Mutating a minibinder against a Vibrio metschnikovii HEPN domain protein

A methionine on a helix of the Cthe-2314-like HEPN domain-containing protein from Vibrio metschnikovii presents a flexible, nonpolar side chain within an otherwise largely polar site. This site is the target of a 91-residue minibinder. All structures and mutational effects described here come from computation, and none from experiment.

Target sequence: MELLERSTLDKVLNLSLPLETLSRFESAFQGLAYQSEYCSFHYEEFLKSCEKHELAMMGKLDVESTTNPQYYRIAFESHAYAFFCCLHALIESVPYLLNIAMQINLDFESRHIGWNTIKKYSTKEKFGRGLDLVSQICDSDSYEELSHLVNVSKHRRIPRIDSGVLSRGDEGQVKAAFKEKDLCVNFRSYNIQSLMVTIHDELHPLLLKLVNEFIDFHAHKS

Starting binder sequence: MKYKSYSELSDEGKEVVEKADEVIKKIIEETEDEELKEKAILLKEDIEKLFGDAESIAKKKGYDDEMVELMKANAIINSILFYDINLEDYL

The two are predicted to dock like this:
């Protein structure tokens, strides 16, 4: 998996930015690094909880602690939800970090800073090799699916995970999902584990690679 | 709380597990005790979730029907223990 490079912070100190802006960038970078760690933590705890749930269901878990399969079901549902929320928050925080360094919107706390801001000002001159990564992240099916899942959860519960958590491939329940505003009476059905694996193995590393490439490019500029 | 297996149950306990669906439905439909009714509804929902999990695990891992039935029996046992409902009273 792609990681935030330790030398990346040292490169940040070499950026040609005002001291206050540099300090703000360092704080944002550190926050992003913690958020990335939280995403990975919840992913690993989801996997562990699924394993314990299976063992409890089979009567093979050590009985000196709680062995109720329902407890481990709550655990893996909780970690799946937390993973999606943390990952979405991580994705949405990257534009704020990039904006500080690029100085596009000098109101660094503006809620209008987003991927559209970055895409509008993303040129080869400003991004170097990172430019293709912006498109890969923004246009990815997994980001669209994640955004939809998180948005639905703001106003209603994510449908039960039991149909898709312990399976791979197409074992999730297929429910017709229509995005028509006037006829939105159906819900998407997800293979939650498959989506989590795709996000963890592909989308999350792309985000970290973009940040690393961007900082490396700008630290060597001038 | 300790895990109990189907083989550790008395004959009456095994009958409760085997008739659990029938007994739980009877409680939900007939009881005038609202606290008991609420517990029975929650118990039913938890068992149904765990039954779905048993089917999903078996499909993923290639387990046979015997393992599926064992997982379902264990789900019933542990759910009953969690809610502390004396289903024996309703056989």
């Amino acid at each position: 998996m792609e990681l935030l490079e330790r030398s990346t912070l040292d490169k940040v100190l070499n950026l040609s930015l005002p001291l206050e802006t540099l300090s703000r960038f360092e704080s944002a970078f550190q926050g992003l690094a913690y958020q990335s760690e939280y995403c990975s933590f919840h992913y690993e705890e989801f996997l562990k909880s699924c394993e314990k749930h299976e063992l409890a269901m089979m009567g093979k878990l050590d009985v000196e602690s709680t062995t109720n399969p329902q407890y481990y079901r709550i655990a893996f549902e909780s970690h799946a939800y937390a993973f999606f929320c943390c990952l979405h928050a991580l994705i949405e925080s990257v534009p704020y970090l990039l904006n500080i360094a690029m100085q596009i919107n000098l109101d660094f706390e503006s809620r209008h800073i987003g991927w559209n801001t970055i895409k509008k000002y993303s040129t080869k001159e400003k991004f170097g090799r990172g430019l293709d990564l912006v498109s890969q992240i923004c246009d990815s099916d997994s980001y669209e699916e994640l955004s939809h899942l998180v948005n639905v959860s703001k106003h209603r519960r994510i449908p039960r995970i039991d149909s898709g958590v312990l399976s791979r491939g197409d074992e999730g329940q297929v429910k017709a999902a229509f995005k028509e505003k006037d006829l939105c009476v159906n819900f998407r059905s997800y293979n939650i584990q498959s989506l989590m694996v795709t996000i963890h193995d592909e989308l999350h590393p792309l985000l970290l690679k973009l940040v690393n490439e961007f900082i490396d490019f700008h630290a060597h500029k001038s | 709380m300790k895990y109990k297996s189907y083989s550790e149950l008395s004959d009456e306990g095994k009958e409760v597990v085997e008739k659990a669906d029938e007994v739980i439905k009877k409680i939900i439909e007939e009881t005038e005790d609202e606290e008991l009714k609420e517990k029975a509804i929650l118990l039913k929902e938890d068992i149904e979730k765990l039954f779905g999990d048993a089917e999903s695990i078996a499909k993923k891992k290639g387990y046979d029907d015997e393992m599926v039935e064992l997982m379902k029996a264990n789900a019933i046992i542990n759910s009953i223990l969690f809610y502390d409902i004396n289903l024996e009273d309703y056989l």

In the starting model, that methionine, target M57, lies against binder L50 and I57 from helix 2 and M71 from helix 3. Nearby, binder D53 hydrogen-bonds to target H53 and forms a salt bridge with target R73, while binder K61 pairs with target E54. Each design below mutates the parent, meaning the best binder so far, and is compared with it.

1. The S79->T design is predicted to outperform the parent. Serine at this helix 3 position makes no lasting contact, whereas threonine hydrogen-bonds to target Q70 and rests against it. The added methyl group plausibly supplies packing while orienting the hydroxyl. This design becomes the parent.

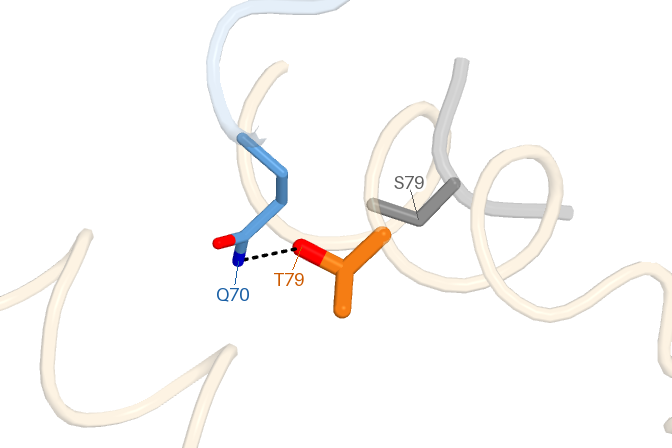
S79->T beside target Q70, with the old side chain in gray, the new one in orange and the target in blue. These views use one predicted model apiece and draw its polar contacts as dashes; the text counts only contacts that most of the models share.

2. Set against the parent, K2->Y/L50->I/A54->M/L81->N is expected to bind far more weakly. In the parent, binder L50 sits against target M57, P69 and Q70, the backbone of binder K2 bonds to target N68, and the other two positions only graze the target. The mutant cannot be placed reliably, so no single cause can be identified.

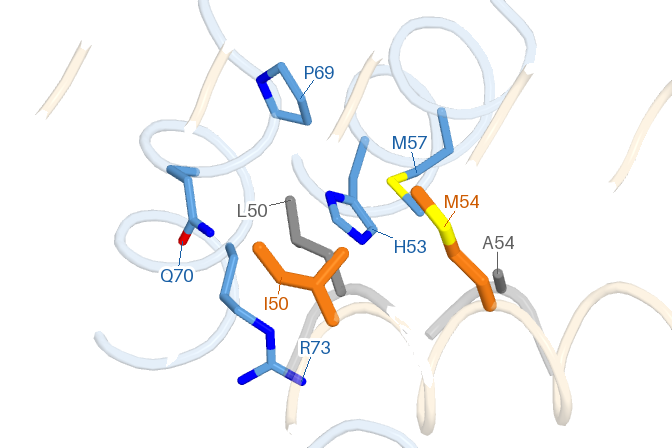
L50->I and A54->M laid onto the parent's pose, near target M57, P69 and Q70.

3. With L50->I/F82->Y installed, the design is predicted to be a greatly inferior binder, again without a dependable pose. Binder F82, on helix 3, normally covers target N68, Q70 and I74. Either an added hydroxyl there or isoleucine's branching near the backbone at position 50 could spoil the fit.

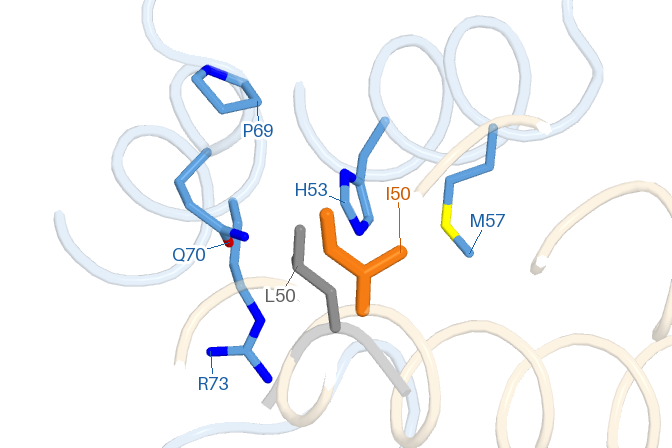
L50->I with target H53, M57, P69, Q70 and R73.

4. The E48->R/F82->V design, modelled with the target, is seemingly a weaker binder. Neither residue at binder position 48 holds a contact, but valine at 82 only brushes target N68 and gives up the ring's packing against target Q70 and I74. The smaller side chain is the likelier cause, although it is not tested alone.

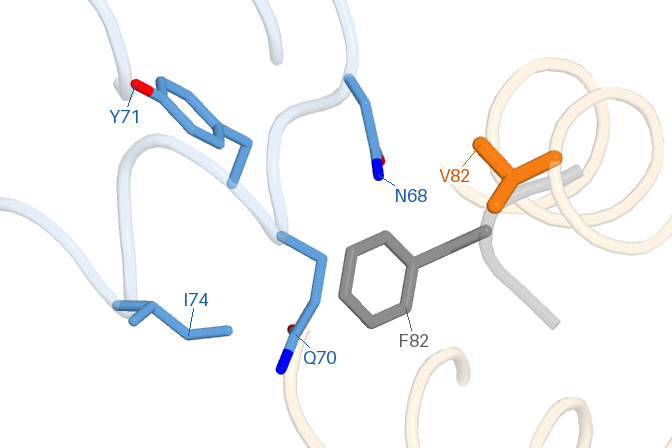
F82->V with target N68, Q70, Y71 and I74.

5. Modelling suggests that, upon G52->W, the binder roughly retains its affinity. Tryptophan reaches from helix 2 to target R168, where glycine has no stable partner. The binder shifts, gaining hydrogen bonds to target E54 and Q193 but losing its N-terminal contacts with target N68. These changes may cancel, and the parent is kept.

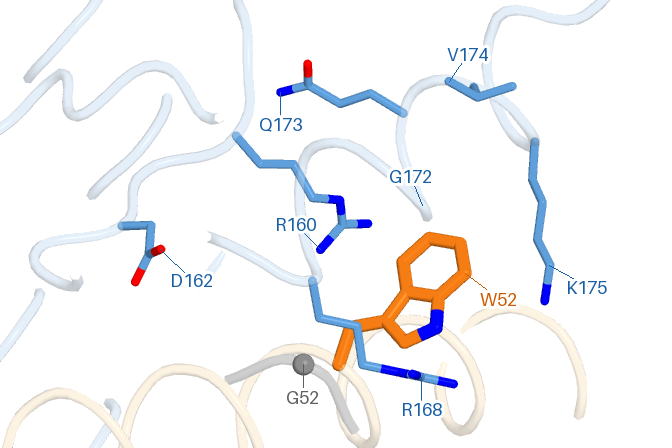
G52->W among target residues including R160, D162 and R168.

6. It would seem that L50->Y/D53->A/K61->Y/M71->Y leaves predicted affinity much lower. Bulky tyrosines replace two side chains that lie against target M57, and the charges that pair with target R73 and E54 disappear. No credible complex emerges to show which change matters most.

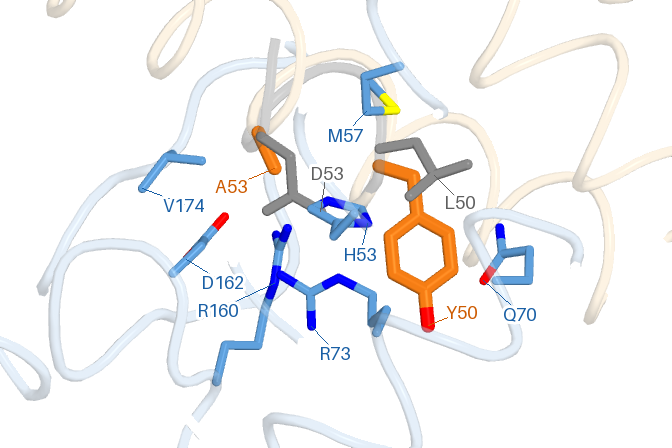
L50->Y and D53->A laid onto the parent's pose, near target H53, M57, Q70 and R73.

7. The Y3->F/D46->N/D53->A/K60->D design underperforms the parent by a wide margin in computed binding. Phenylalanine lacks the hydroxyl of binder Y3, and that loop residue's bond to the backbone of target A56 is lost. In a shifted pose, binder residue 46 leaves target Q70, and alanine at 53 trades bonds with target H53 and R73 for packing against target E54. Binder position 60 has little contact either way. The lost polar bonds probably act together.

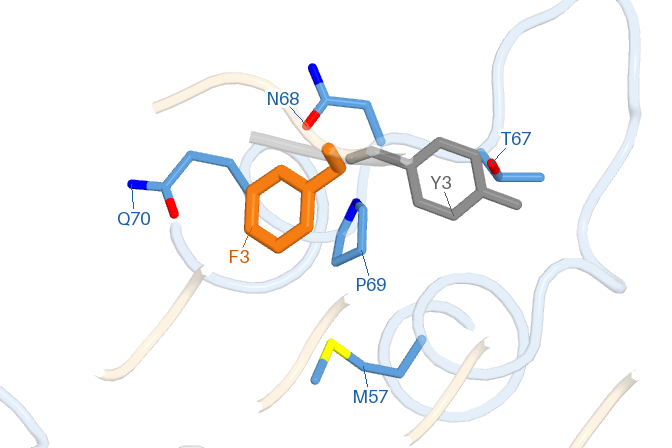
Y3->F near target P69 and Q70, with the parent laid onto the new pose.

8. Compared with the parent, K2->R/L50->F/Y63->G/F82->L is predicted to bind much more weakly. The mutations enlarge the residue facing target M57 and P69, remove a loop side chain lying on target M58, and shrink the one against target I74. Crowding and lost packing are both possible, but the pose is too uncertain to tell.

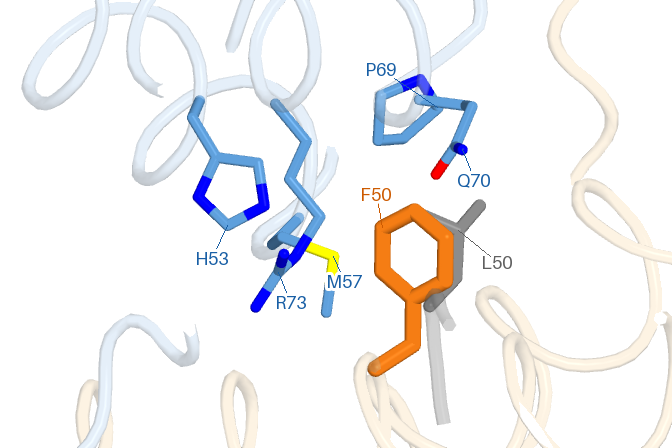
L50->F with target H53, M57, P69, Q70 and R73.

9. With M1->F/I57->V in place, the binder is expected to prove far inferior. In the parent, binder M1 lies along target T67, N68 and Y71, and binder I57 meets target E54 and M57. Both replacements remain nonpolar, yet no trustworthy pose results, which suggests that shape matters at one or both positions.

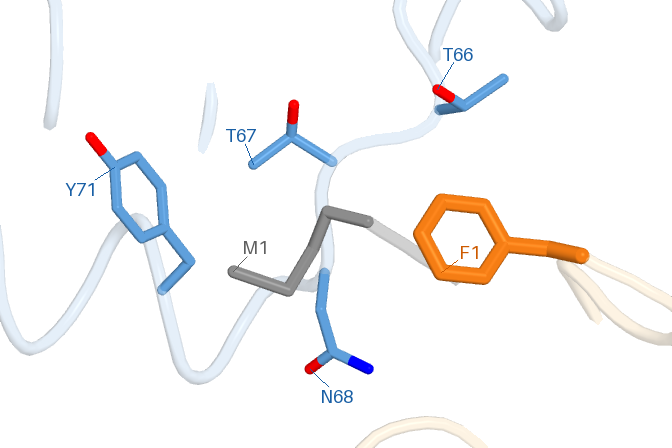
M1->F laid onto the parent's pose, beside target T66, T67, N68 and Y71.

10. In the modelled complex, E8->I/K61->L appears to be a much weaker binder. Binder loop position 8 has no regular contact before or after. Leucine at 61 touches target M58 but cannot replace the salt bridge to target E54, and the binder moves, losing hydrogen bonds to target Q70. The missing polar partner for target E54 is the more plausible explanation.

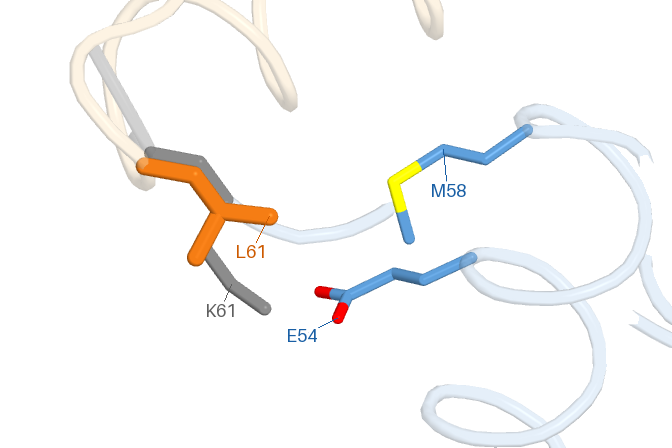
K61->L with target E54 and M58.

11. Modelling indicates that, upon L50->Q, the binder loses affinity. Glutamine hydrogen-bonds to target Q70 and leans on target R73, but abandons leucine's packing against target M57 and P69 as the pose changes. This lone mutation suggests that a new hydrogen bond does not repay the loss of nonpolar contact here.

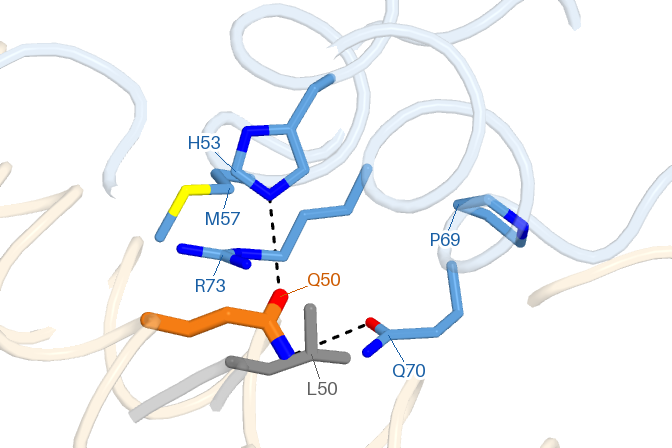
L50->Q with target H53, M57, P69, Q70 and R73.

12. K2->H/G52->S/S56->D/I80->A would seem to leave predicted affinity higher. The pose shifts and the binder's N-terminal loop finds new partners: H2 bonds to target D62 and lies against target V63 and E64, while binder M1 engages target S65, replacing contacts with target N68. Binder D56 settles against target S163 despite the nearby negative charge of target D162, and binder positions 52 and 80 remain without steady contacts. No mutation can be credited alone, and all four pass into the new parent.

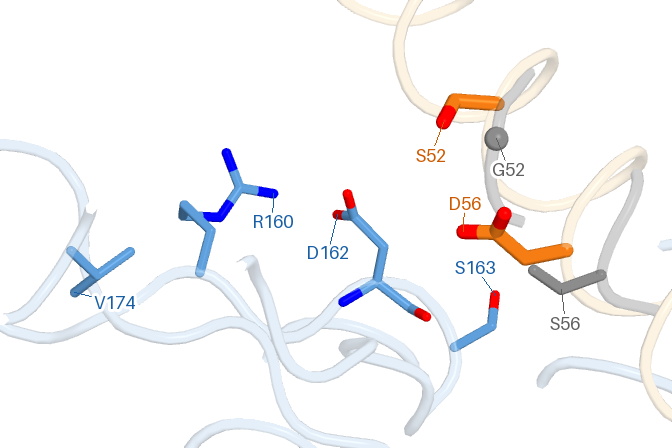
S56->D and G52->S with target R160, D162, S163 and V174.

13. The D53->E/K60->Y design is predicted to fall far short of the parent. Glutamate at 53 keeps the bonds to target H53 and R73. Binder K60, which in this parent pairs with target E54 and bonds to target Q193, gives way to a tyrosine contacting target D162, S163 and K175. Losing that salt bridge, along with binder D46's backbone bond to target Q70, may contribute, but the contacts do not fully explain so large a decline.

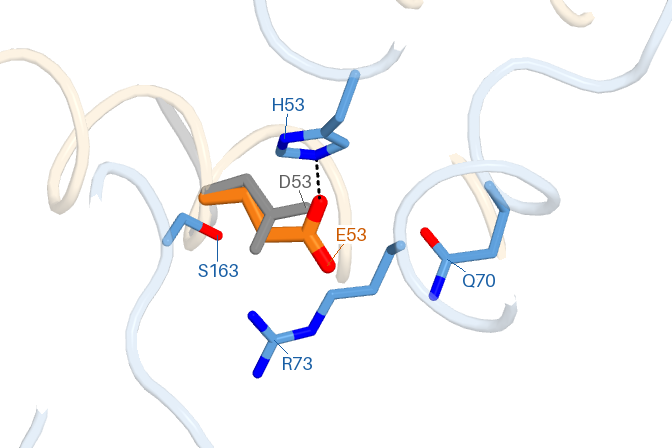
D53->E near target H53 and R73, with the parent laid onto the new pose.

14. Relative to the parent, D46->E/K61->Y is computed to bind more tightly. In an adjusted pose, the longer glutamate hydrogen-bonds to target Q70 and reaches target R160 to form a salt bridge. Tyrosine exchanges lysine's salt bridge with target E54 for a hydrogen bond and packs against target E54 and M58, so it keeps a polar link that leucine lacks in design 10. Either mutation may be responsible, and both are carried forward.

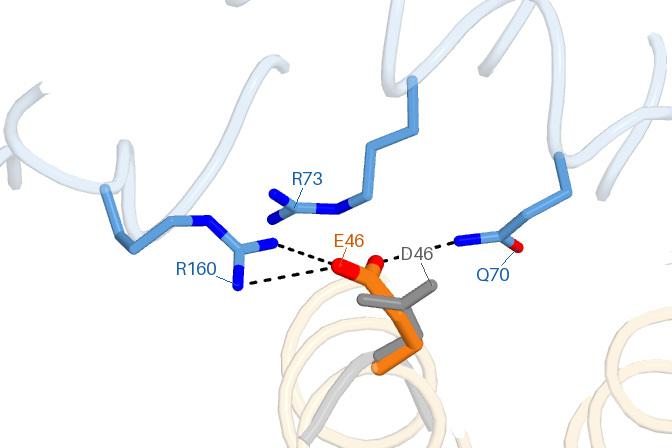
D46->E near target Q70, R73 and R160, with the parent laid onto the new pose.

15. With L42->K/L50->N installed, the design is expected to be a far poorer binder. Binder position 42 makes no persistent contact, while asparagine at 50 swaps packing on target M57 for a hydrogen bond to target Q70. The resemblance to design 11 points to position 50, though lysine at 42 could also disturb the binder's own fold.

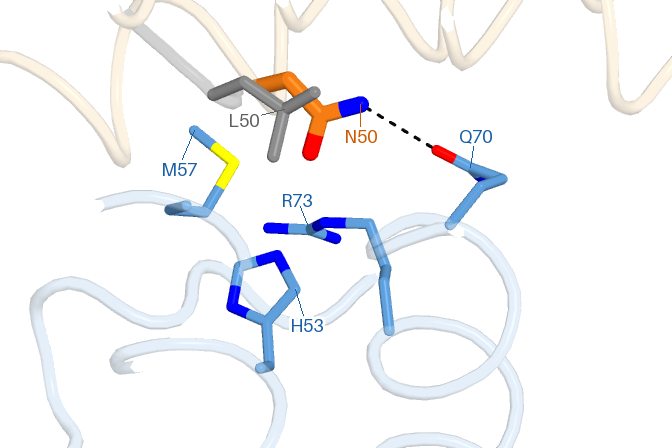
L50->N with target H53, M57, Q70 and R73.

16. The K25->E/L50->N design, as modelled, is seemingly a much weaker binder and finds no convincing placement. Binder K25, on helix 1, has no stable target partner in the parent. Suspicion therefore falls again on removing the leucine from target M57, although the charge reversal cannot be excluded.

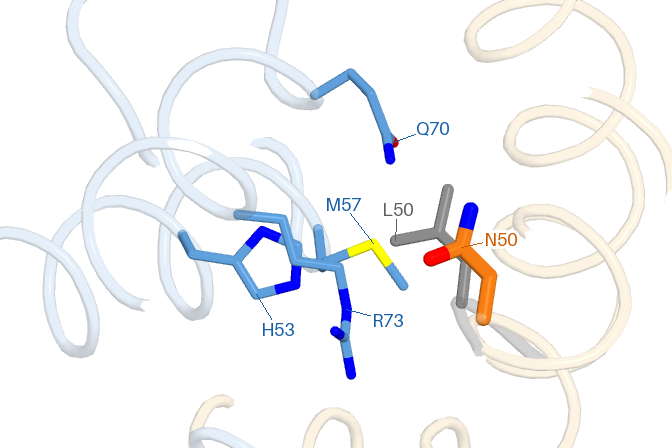
L50->N laid onto the parent's pose, near target H53, M57, Q70 and R73.

17. Modelling suggests that K59->E costs the binder affinity. Lysine at this helix 2 position lies near the positive charge of target R168, so a reversal might look helpful, but glutamate forms no lasting contact. Instead the binder shifts, and its E46 loses the salt bridge to target R160. The penalty may thus be indirect.

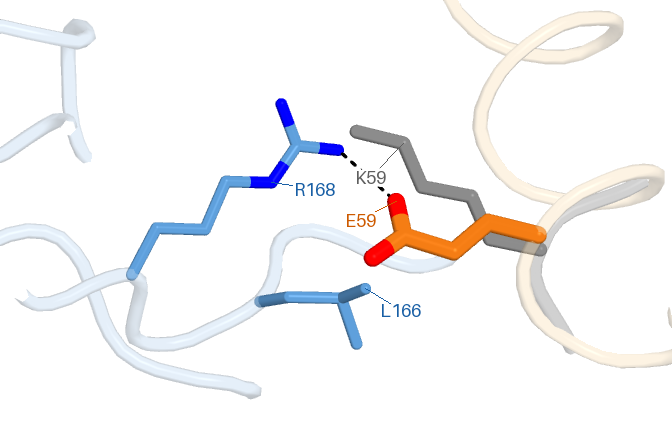
K59->E near target L166 and R168, with the parent laid onto the new pose.

18. It would seem that K49->E/D53->Q/K60->H/N78->H leaves computed affinity far lower, with no reliable pose. In the parent, binder K49, D53 and K60 form salt bridges with target D162, R73 and E54 respectively, and binder N78 contacts target N68 and P69. Reversing or removing those charges together probably undoes the electrostatic match, though individual effects cannot be separated.

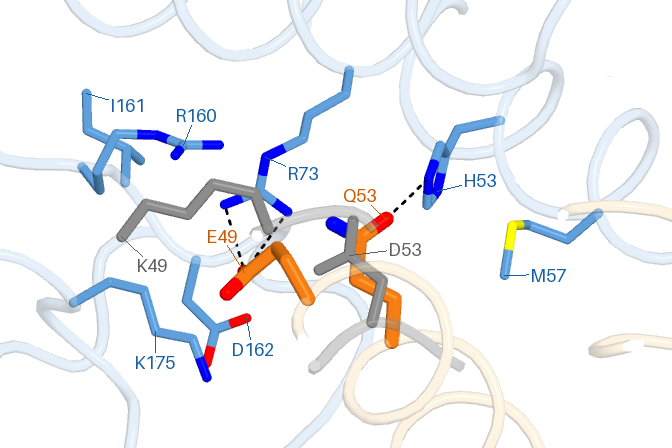
D53->Q and K49->E among target residues including H53, R73, R160 and D162.

The best binder overall is design 14, which is predicted to bind far better than the starting sequence. It carries K2->H/D46->E/G52->S/S56->D/K61->Y/S79->T/I80->A.

Final binder sequence: MHYKSYSELSDEGKEVVEKADEVIKKIIEETEDEELKEKAILLKEEIEKLFSDAEDIAKKYGYDDEMVELMKANAIINTALFYDINLEDYL

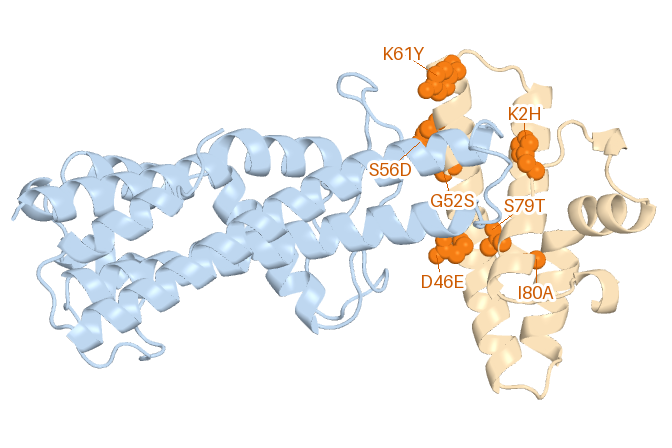
The final complex, with the target in pale blue, the binder in pale orange and side chains that differ from the start as orange spheres.

Against this target, the predictions favor a nonpolar center surrounded by matched polar groups. Binder L50, I57 and M71 cover target M57, and every design that replaces L50 fares worse, although only glutamine is tested alone. On binder helix 3, the models prefer threonine at 79 beside target Q70, the only gain traced to a single mutation. They also retain binder N78 against target P69 and the ring of binder F82 across target N68, Q70, Y71 and I74.

Along binder helix 2, the favored arrangement has glutamate at 46 for target R160, lysine at 49 for target D162, aspartate at 53 for target H53 and R73, and lysine at 60 for target E54. Binder position 61 appears to suit a side chain that can bond to target E54, with tyrosine also covering target M58. The predictions argue against trading central packing for hydrogen bonds, replacing binder F82, or removing several charge pairs at once. They also caution against reversing a charge merely because a like charge lies nearby, since the whole binder may move in response.